# Nanobody mutations against an HTH hxlR-type protein

The target is an HTH hxlR-type domain-containing protein from Bacillales.

Target sequence: MIELKKADLSCPFTAAQKVLSGKWSFMIIFHLKDGPIRFNELLRKFDGLTHASLTKQLKQLESFQIIHREVYNQVPPKVEYSLTDLGKKLYPMINVLTEWGSEYIENCKIN

Starting nanobody, numbered sequentially along the chain: QVQLQESGGGLVQAGGSLRLSCAASGNVGLIDLMGWYRQAPGKEREFVAAITWDGITFYADSVKGRFTISRDNAKNTVYLQMNSLKPEDTAVYYCASDDQFYWGQGTQVTVSS

Computed backbone of the complex, before any changes:
């Protein structure tokens, strides 16, 4: 499990960059905003994302405490993923990133 | 994308034992929740046992104390050790993963009296 080594990084921007370094990290966080979701339901929201890649990304985000994995003791058992309180604090950044992305796309059409 | 392959089924006398295996393949990485379900003729499929990647186990009441689920994460394989088998355990046993989205083809277990 990868950790920030108990916050031994000297720069908050470097820490954030490391936490959000996965190829799909932003899109996973985006799709978790509506509450708990099972693995395959989440996987179906992506084109071209493999089971192995989603597994890796989810474990990394969990190790950084951005998402929560809940194992329900029921018959049959269920596993769901959701954002932690810390993970939910990324919503404003996701919104700004979306706005910038829209501007970028519009700029590509002009040029 | 995920393929599950069961093995280890067969014919056994009541009181006997069998060990089922389910290997996952494809571009899968480590599958979190894996489990076993069974279906006898004319009955609905029922849950038997499940295990998470970190070793938390779940059992149907009808098999507690007789069946043991385990896994080898390096091989992406789960096992079901079935002891003290009874005729009512006769069924096709299916391996399933996460959300019961992926299923194996099934392996027949027949327990004779």
């Amino acid at each position: 499990m990868i950790e920030l080594k108990k916050a031994d990084l000297s720069c908050p921007f470097t820490a954030a960059q490391k936490v959000l370094s996965g190829k799909w990290s932003f899109m996973i966080i985006f799709h978790l905003k509506d509450g708990p979701i099972r693995f395959n339901e989440l996987l179906r929201k992506f084109d071209g994302l493999t089971h192995a890649s989603l597994t890796k990304q989810l474990k990394q985000l969990e190790s950084f405490q951005i998402i929560h994995r809940e194992v329900y003791n029921q018959v049959p058992p269920k596993v769901e993923y959701s954002l932690t309180d810390l993970g939910k604090k990324l919503y404003p950044m996701i919104n700004v990133l979306t706005e910038w992305g829209s501007e970028y796309i519009e700029n590509c059409k002009i040029n | 994308q995920v393929q599950l392959q069961e093995s280890g089924g067969g014919l056994v006398q009541a009181g006997g034992s069998l060990r089922l295996s389910c290997a996952a393949s494809g571009n899968v990485g480590l599958i979190d929740l894996m489990g076993w379900y069974r279906q006898a003729p004319g009955k609905e499929r029922e849950f038997v046992a499940a295990i998470t990647w970190d070793g938390i186990t779940f059992y149907a009441d009808s098999v507690k104390g007789r069946f043991t689920i385990s896994r080898d994460n390096a091989k992406n394989t789960v096992y079901l050790q079935m002891n003290s088998l009874k005729p009512e355990d006769t069924a096709v046993y299916y391996c399933a993963s996460d959300d019961q989205f992926y299923w194996g083809q099934g392996t027949q277990v027949t327990v004779s009296s």

All structures and outcomes here come from a structural model, so they are plausible predictions that no experiment has checked.

## The three CDR loops

What happens when the starting binder receives I31->N, T52->E and D99->R?

Result: The variant is predicted to weaken binding greatly. Originally, I31 in CDR1 rests against target H51, T52 in CDR2 meets target V71, and D99 in CDR3 forms a salt bridge with target R38. The model cannot place the variant reliably, so its contacts are unknown. An arginine facing R38 may turn attraction into repulsion, but any of the three mutations could contribute.

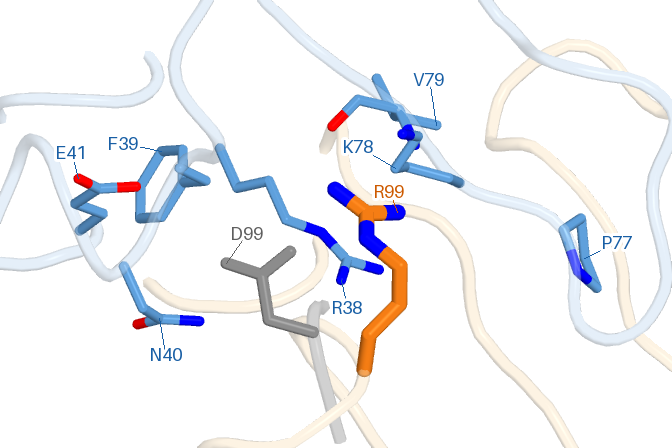
D99->R overlaid on the earlier pose near target R38, F39 and N40, with the old side chain gray, the new one orange and target residues blue. Throughout, dashed lines are the polar contacts of just the one model drawn; the text goes by what most predictions agree on, which may be fewer bonds.

How does the starting binder respond to G29->K, D54->E and F101->V?

Result: Predicted binding is essentially unchanged, and the starting design stays. K29 makes fuller contact with target A52 than glycine does. In CDR2, E54 keeps the negative charge and the salt bridge to target R69, while in CDR3 the smaller V101 still reaches target N40. Preserving these roles may explain the tolerance.

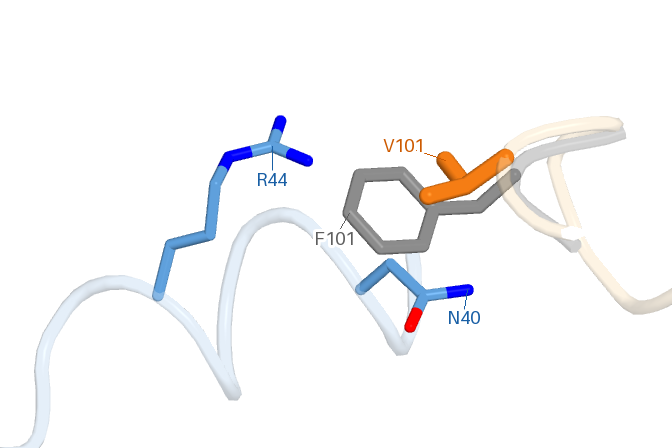
F101->V beside target N40 and R44.

What do L33->W and F101->L do to the starting binder?

Result: A large loss of binding is predicted. L33 in CDR1 normally nestles against target P77 and V79, and F101 lies against target N40, but the variant has no dependable pose. Since position 101 has already accepted valine, the likelier cause is a tryptophan too bulky for the leucine's space.

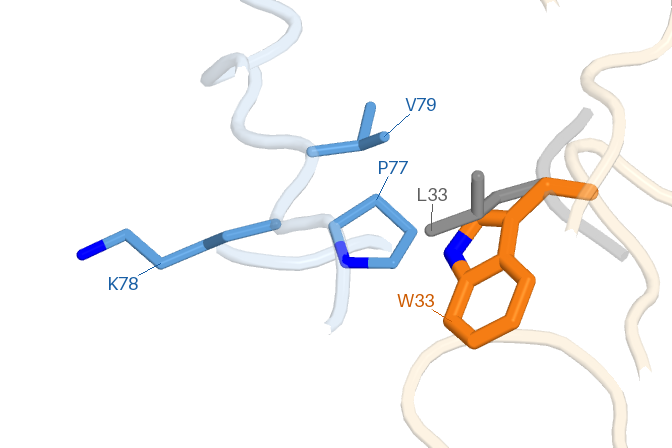
L33->W with target P77, K78 and V79.

## CDR1 and its neighbors, from target H51 to R69

What follows from V28->A and F101->A in the starting binder?

Result: The pair is predicted to strengthen binding, and this becomes the best design so far. A28 in CDR1 keeps the hydrogen bond to target H51, which uses the binder's backbone and so needs no particular side chain. A101 still touches target N40. The larger side chains appear dispensable, although the contacts do not explain the gain.

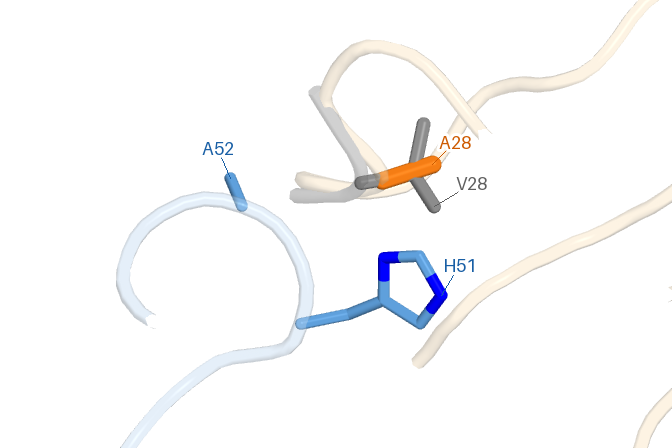
V28->A next to target H51 and A52.

How does the best design so far fare with G29->L and W53->L?

Result: These mutations are predicted to weaken binding and are dropped. In CDR2, W53 lies against target K59 and R69, whose long side chains suit a broad aromatic ring, whereas L53 reaches only K59. L29 merely brushes target H51 and A52, and binder N27 and A28 lose their backbone hydrogen bonds to that patch. Either loop could account for the decline.

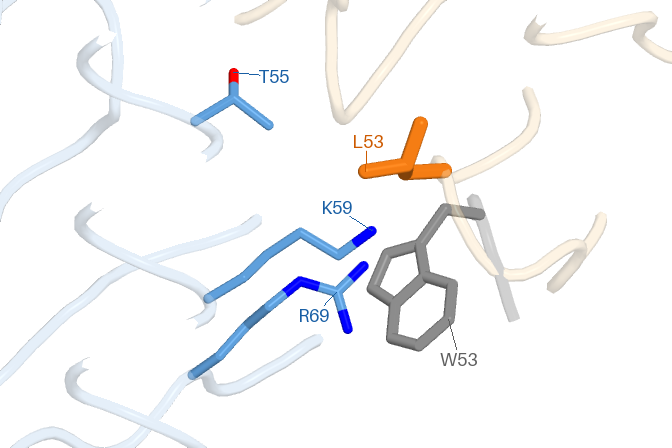
W53->L among target T55, K59 and R69.

What is the effect of D32->N with A101->T?

Result: Binding is predicted to weaken, so neither is kept. D32 in CDR1 forms a salt bridge with target R69 and a hydrogen bond with target Y81. Asparagine has a similar shape and hydrogen-bonds to both, but it has no charge. Because T101 touches target N40 just as alanine does, the missing salt bridge is the more likely cause.

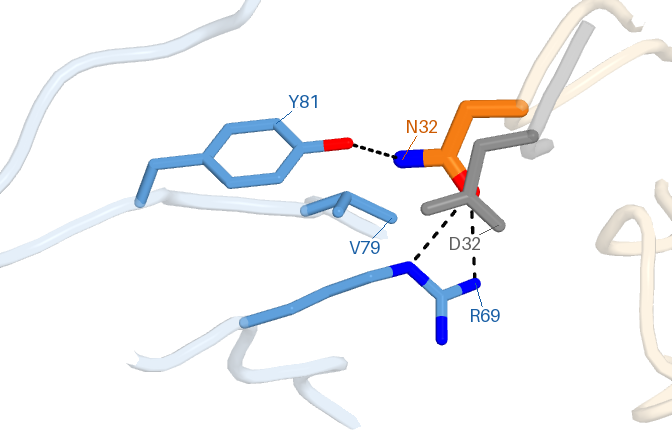
D32->N with target R69, V79 and Y81.

## Target F39 and the surrounding surface

What happens with N27->H, I31->S and D98->E together?

Result: This variant is predicted to strengthen binding and is now the best design so far. In CDR3, D98 only grazes target F39, whereas E98 lies against target R38 and F39, hydrogen-bonds to the backbone of F39 and N40, and bonds to R38 through its own backbone.

CDR1 rearranges too. H27 gives up the asparagine's contacts with target T50 and A52, and position 31 trades target H51 for F39. The backbone hydrogen bond to H51 passes from binder A28 to G29, and binder D32 and L33 gain contact with target F39 and K78, respectively. A closer fit around F39 may explain the gain, though no single mutation can be credited.

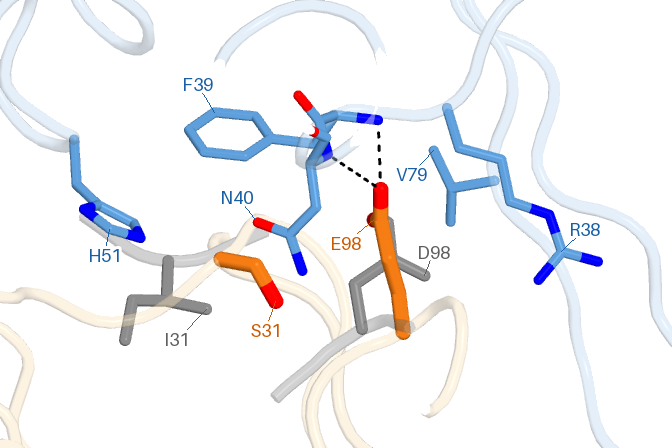
D98->E and I31->S around target R38, F39, N40 and H51.

What do L30->I and L33->G do to this design?

Result: The variant is predicted to weaken binding sharply and is set aside. Position 30 has only glancing contact with the target either way. L33, however, fits against target P77, K78 and V79, and glycine has no side chain to replace it. Binder E98 gains a salt bridge to target R38 but loses its hold on F39. An unfilled hydrophobic space at position 33 is the likely problem.

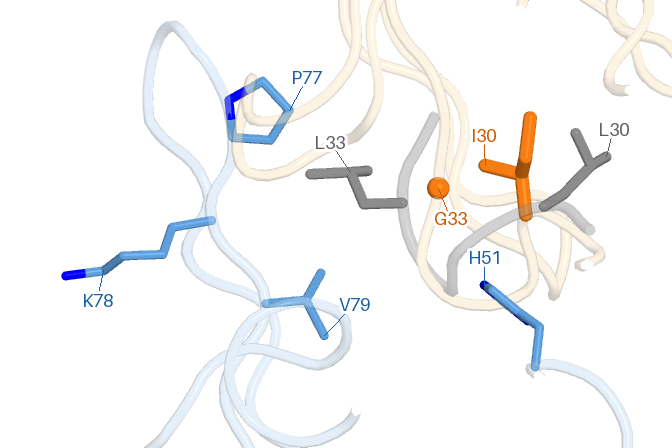
L33->G and L30->I with target H51, P77, K78 and V79.

How does the best design so far respond to D32->V and Y102->L?

Result: Much weaker binding is predicted, and both are discarded. V32 touches target K59 and R69, but its nonpolar side chain can form neither the salt bridge to R69 nor the hydrogen bond to target Y81. In CDR3, position 102 moves from target N40 to H51, and the whole binder shifts. This fits an anchoring role for D32, although losing the tyrosine may also matter.

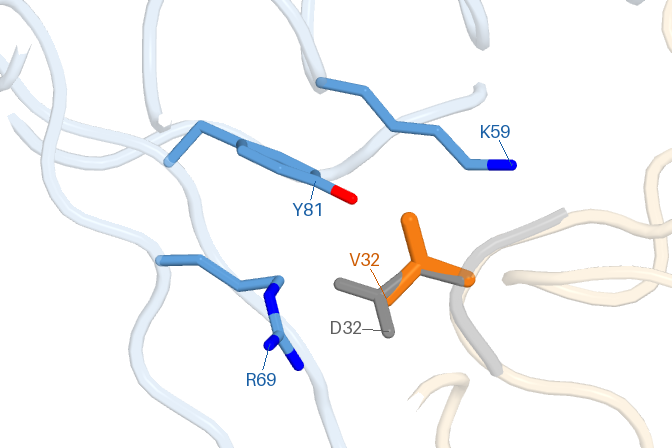
D32->V near target K59, R69 and Y81, with the old binder overlaid on the new pose.

What about A28->L, D32->S and S97->M?

Result: The combination is predicted to weaken binding substantially and is not carried forward. S32 retains the hydrogen bond to target Y81 but loses the salt bridge to R69. In CDR3, S97 hydrogen-bonds to target N40, whereas methionine only skims target H51. L28 adds little beyond faint contact with target T50 to A52. Each replacement of D32 removes its charge and accompanies a decline, though always alongside other mutations.

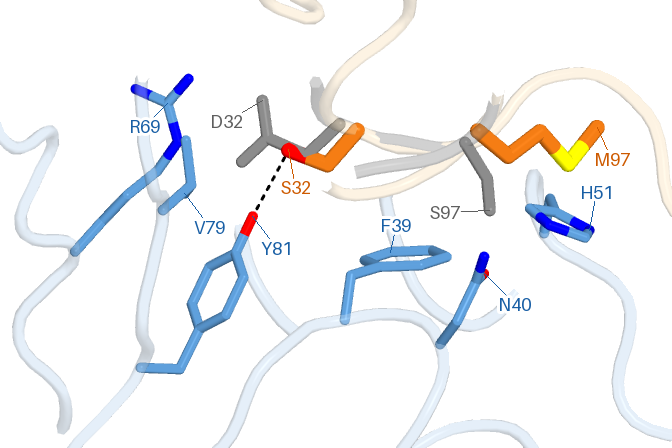
D32->S and S97->M with target N40, H51, R69 and Y81.

## Target R44 and the V71 to V79 stretch

What comes of pairing L30->I with A101->D?

Result: The model predicts about the same binding, so the best design so far stands. A101 is only marginally in contact with target R44, while D101 forms a salt bridge with it and a hydrogen bond with target N40. Losses elsewhere, including binder G29's hydrogen bond to target H51 and framework Y37's contact with target P76, may offset these gains. I30 remains peripheral, and its tolerance here points to L33->G as the cause of the earlier drop.

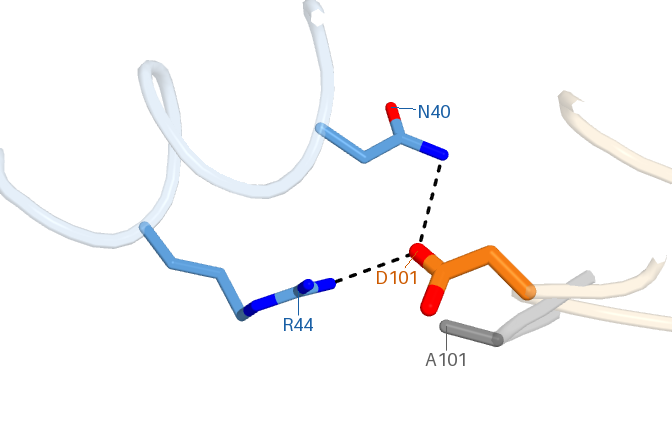
A101->D beside target N40 and R44.

How do D54->E and F58->M in CDR2 affect the design?

Result: They are predicted to weaken binding markedly and are left behind. E54 keeps the salt bridge to target R69. M58 touches target V71, N73 and P77, as phenylalanine does, though binder A50 loses contact with P77. These small differences hardly explain the size of the drop. Since the starting binder tolerates D54->E, one inference is that this surface prefers a flat, rigid ring to a flexible methionine.

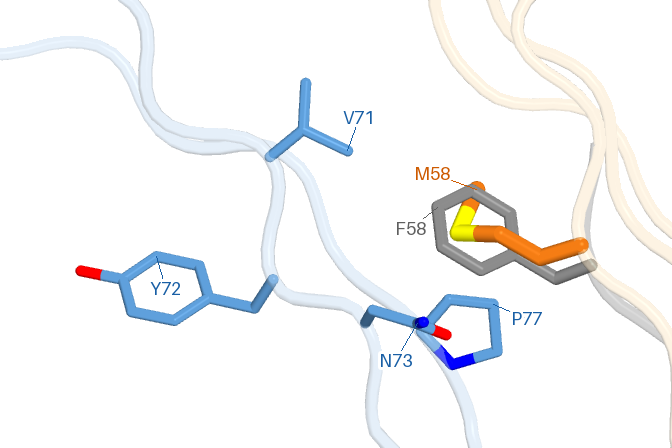
F58->M with target V71, Y72, N73 and P77.

What happens with L33->F, D54->K and F58->I?

Result: Predicted binding falls steeply, and the best design so far is unchanged. No reliable pose emerges, so only the original contacts can guide an explanation. Phenylalanine may crowd the leucine's place against target P77 to V79. Lysine puts a positive charge where D54 pairs with target R69, and isoleucine removes the ring beside target V71 and P77. Their separate effects cannot be told apart.

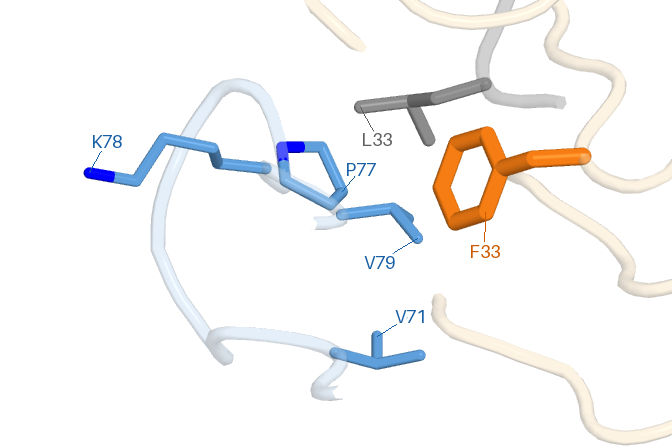
L33->F with target V71, P77, K78 and V79.

## CDR3 and CDR1 around target N40

What is the effect of E98->D with Q100->L in CDR3?

Result: The pair is predicted to strengthen binding, giving a new best design so far. D98 preserves the glutamate's hydrogen bonds to target R38, F39 and N40, and adds a salt bridge to R38 and closer contact with N40. Binder D99 also settles against R38. Q100 scarcely reaches target P76, and L100 has no lasting contact.

The shorter acid may fit better here, although an indirect effect of L100 is possible. This restores the starting residue at position 98, suggesting that its best length depends on the surrounding loops.

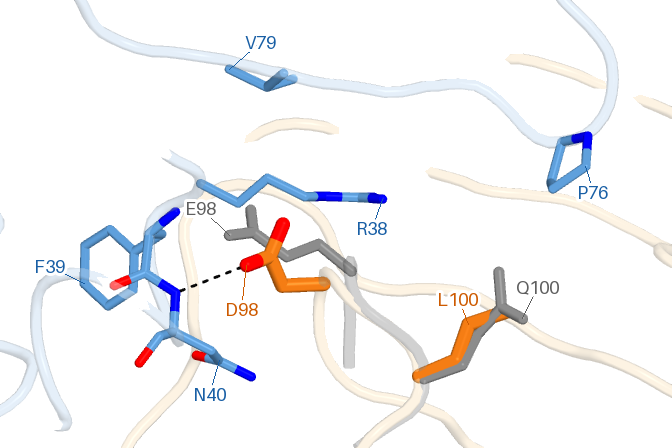
E98->D and Q100->L with target R38, F39, N40 and P76.

How does this design fare with A28->I, S31->I and A101->F?

Result: The variant is predicted to weaken binding severely and is not kept. I28 gains contact with target H51, and F101 with target N40. However, S31 sits against target F39 and hydrogen-bonds to N40, whereas I31 does neither and only grazes H51. Binder D32 also loses close contact with target F39 and Y81. The starting binder carries both I31 and F101, so the added bulk may be undoing the fit gained since then.

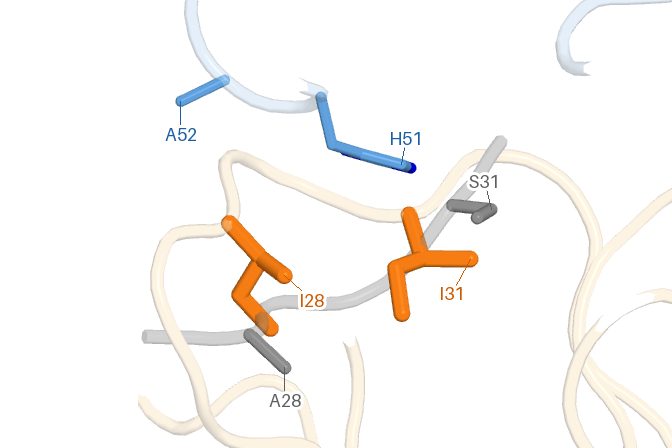
S31->I and A28->I near target H51 and A52, with the old binder overlaid on the new pose.

What do S31->W and A101->D do to the best design so far?

Result: A major weakening of binding is predicted, and both are dropped. W31 keeps the serine's contacts with target F39 and N40 and adds H51, while D101 forms a salt bridge with target R44. Yet binder S97 loses its hydrogen bond to N40, and D98 loses its bond to the backbone of F39. As A101->D is tolerated in an earlier variant, the large tryptophan probably disturbs these neighbors.

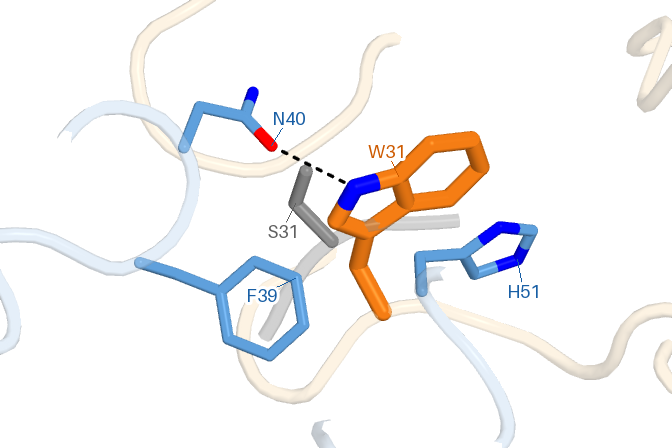
S31->W among target F39, N40 and H51.

## The whole interface

The best design overall is the variant made with E98->D and Q100->L. It differs from the start by N27->H, V28->A, I31->S, Q100->L and F101->A. It is predicted to bind much more strongly, and the model is confident in its interface.

Final sequence: QVQLQESGGGLVQAGGSLRLSCAASGHAGLSDLMGWYRQAPGKEREFVAAITWDGITFYADSVKGRFTISRDNAKNTVYLQMNSLKPEDTAVYYCASDDLAYWGQGTQVTVSS

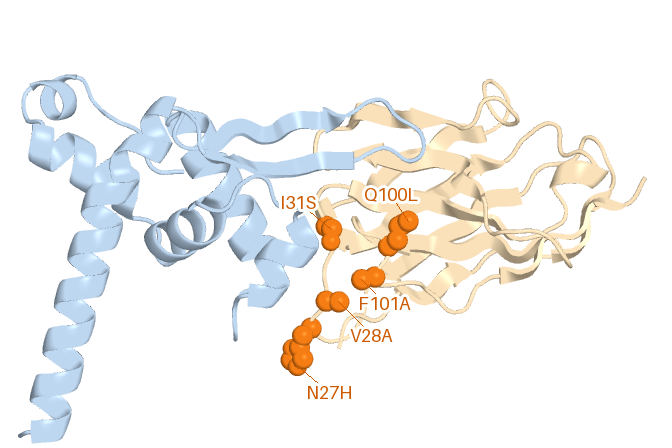
The final complex, with the target pale blue, the binder pale orange and the side chains that differ from the start as orange spheres.

## What the target wants from a binder

The predictions favor acids facing the target's arginines. Binder D32 pairs with R69 and hydrogen-bonds to Y81, an acid at position 54 also pairs with R69, and D98 and D99 engage R38, N40 and R44.

They also favor well-fitted hydrophobic side chains along target V71 to V79: leucine at binder position 33 and an aromatic ring at 58, supported by Y37, F47 and A50. Binder W53 supplies a broad ring against target K59 and R69.

Near target F39 and N40, the predictions favor small hydrogen-bonding residues, namely serine at binder positions 31 and 97, with Y102 alongside. Alanine suffices at 28 and 101.

The changes to avoid, mostly inferred from combined mutations, are removing the charge at binder position 32, placing positive residues at 54 or 99, enlarging or emptying position 33, losing the rings at 53 or 58, and adding bulk at 31. A new contact offers little predicted benefit when it comes at the expense of existing ones.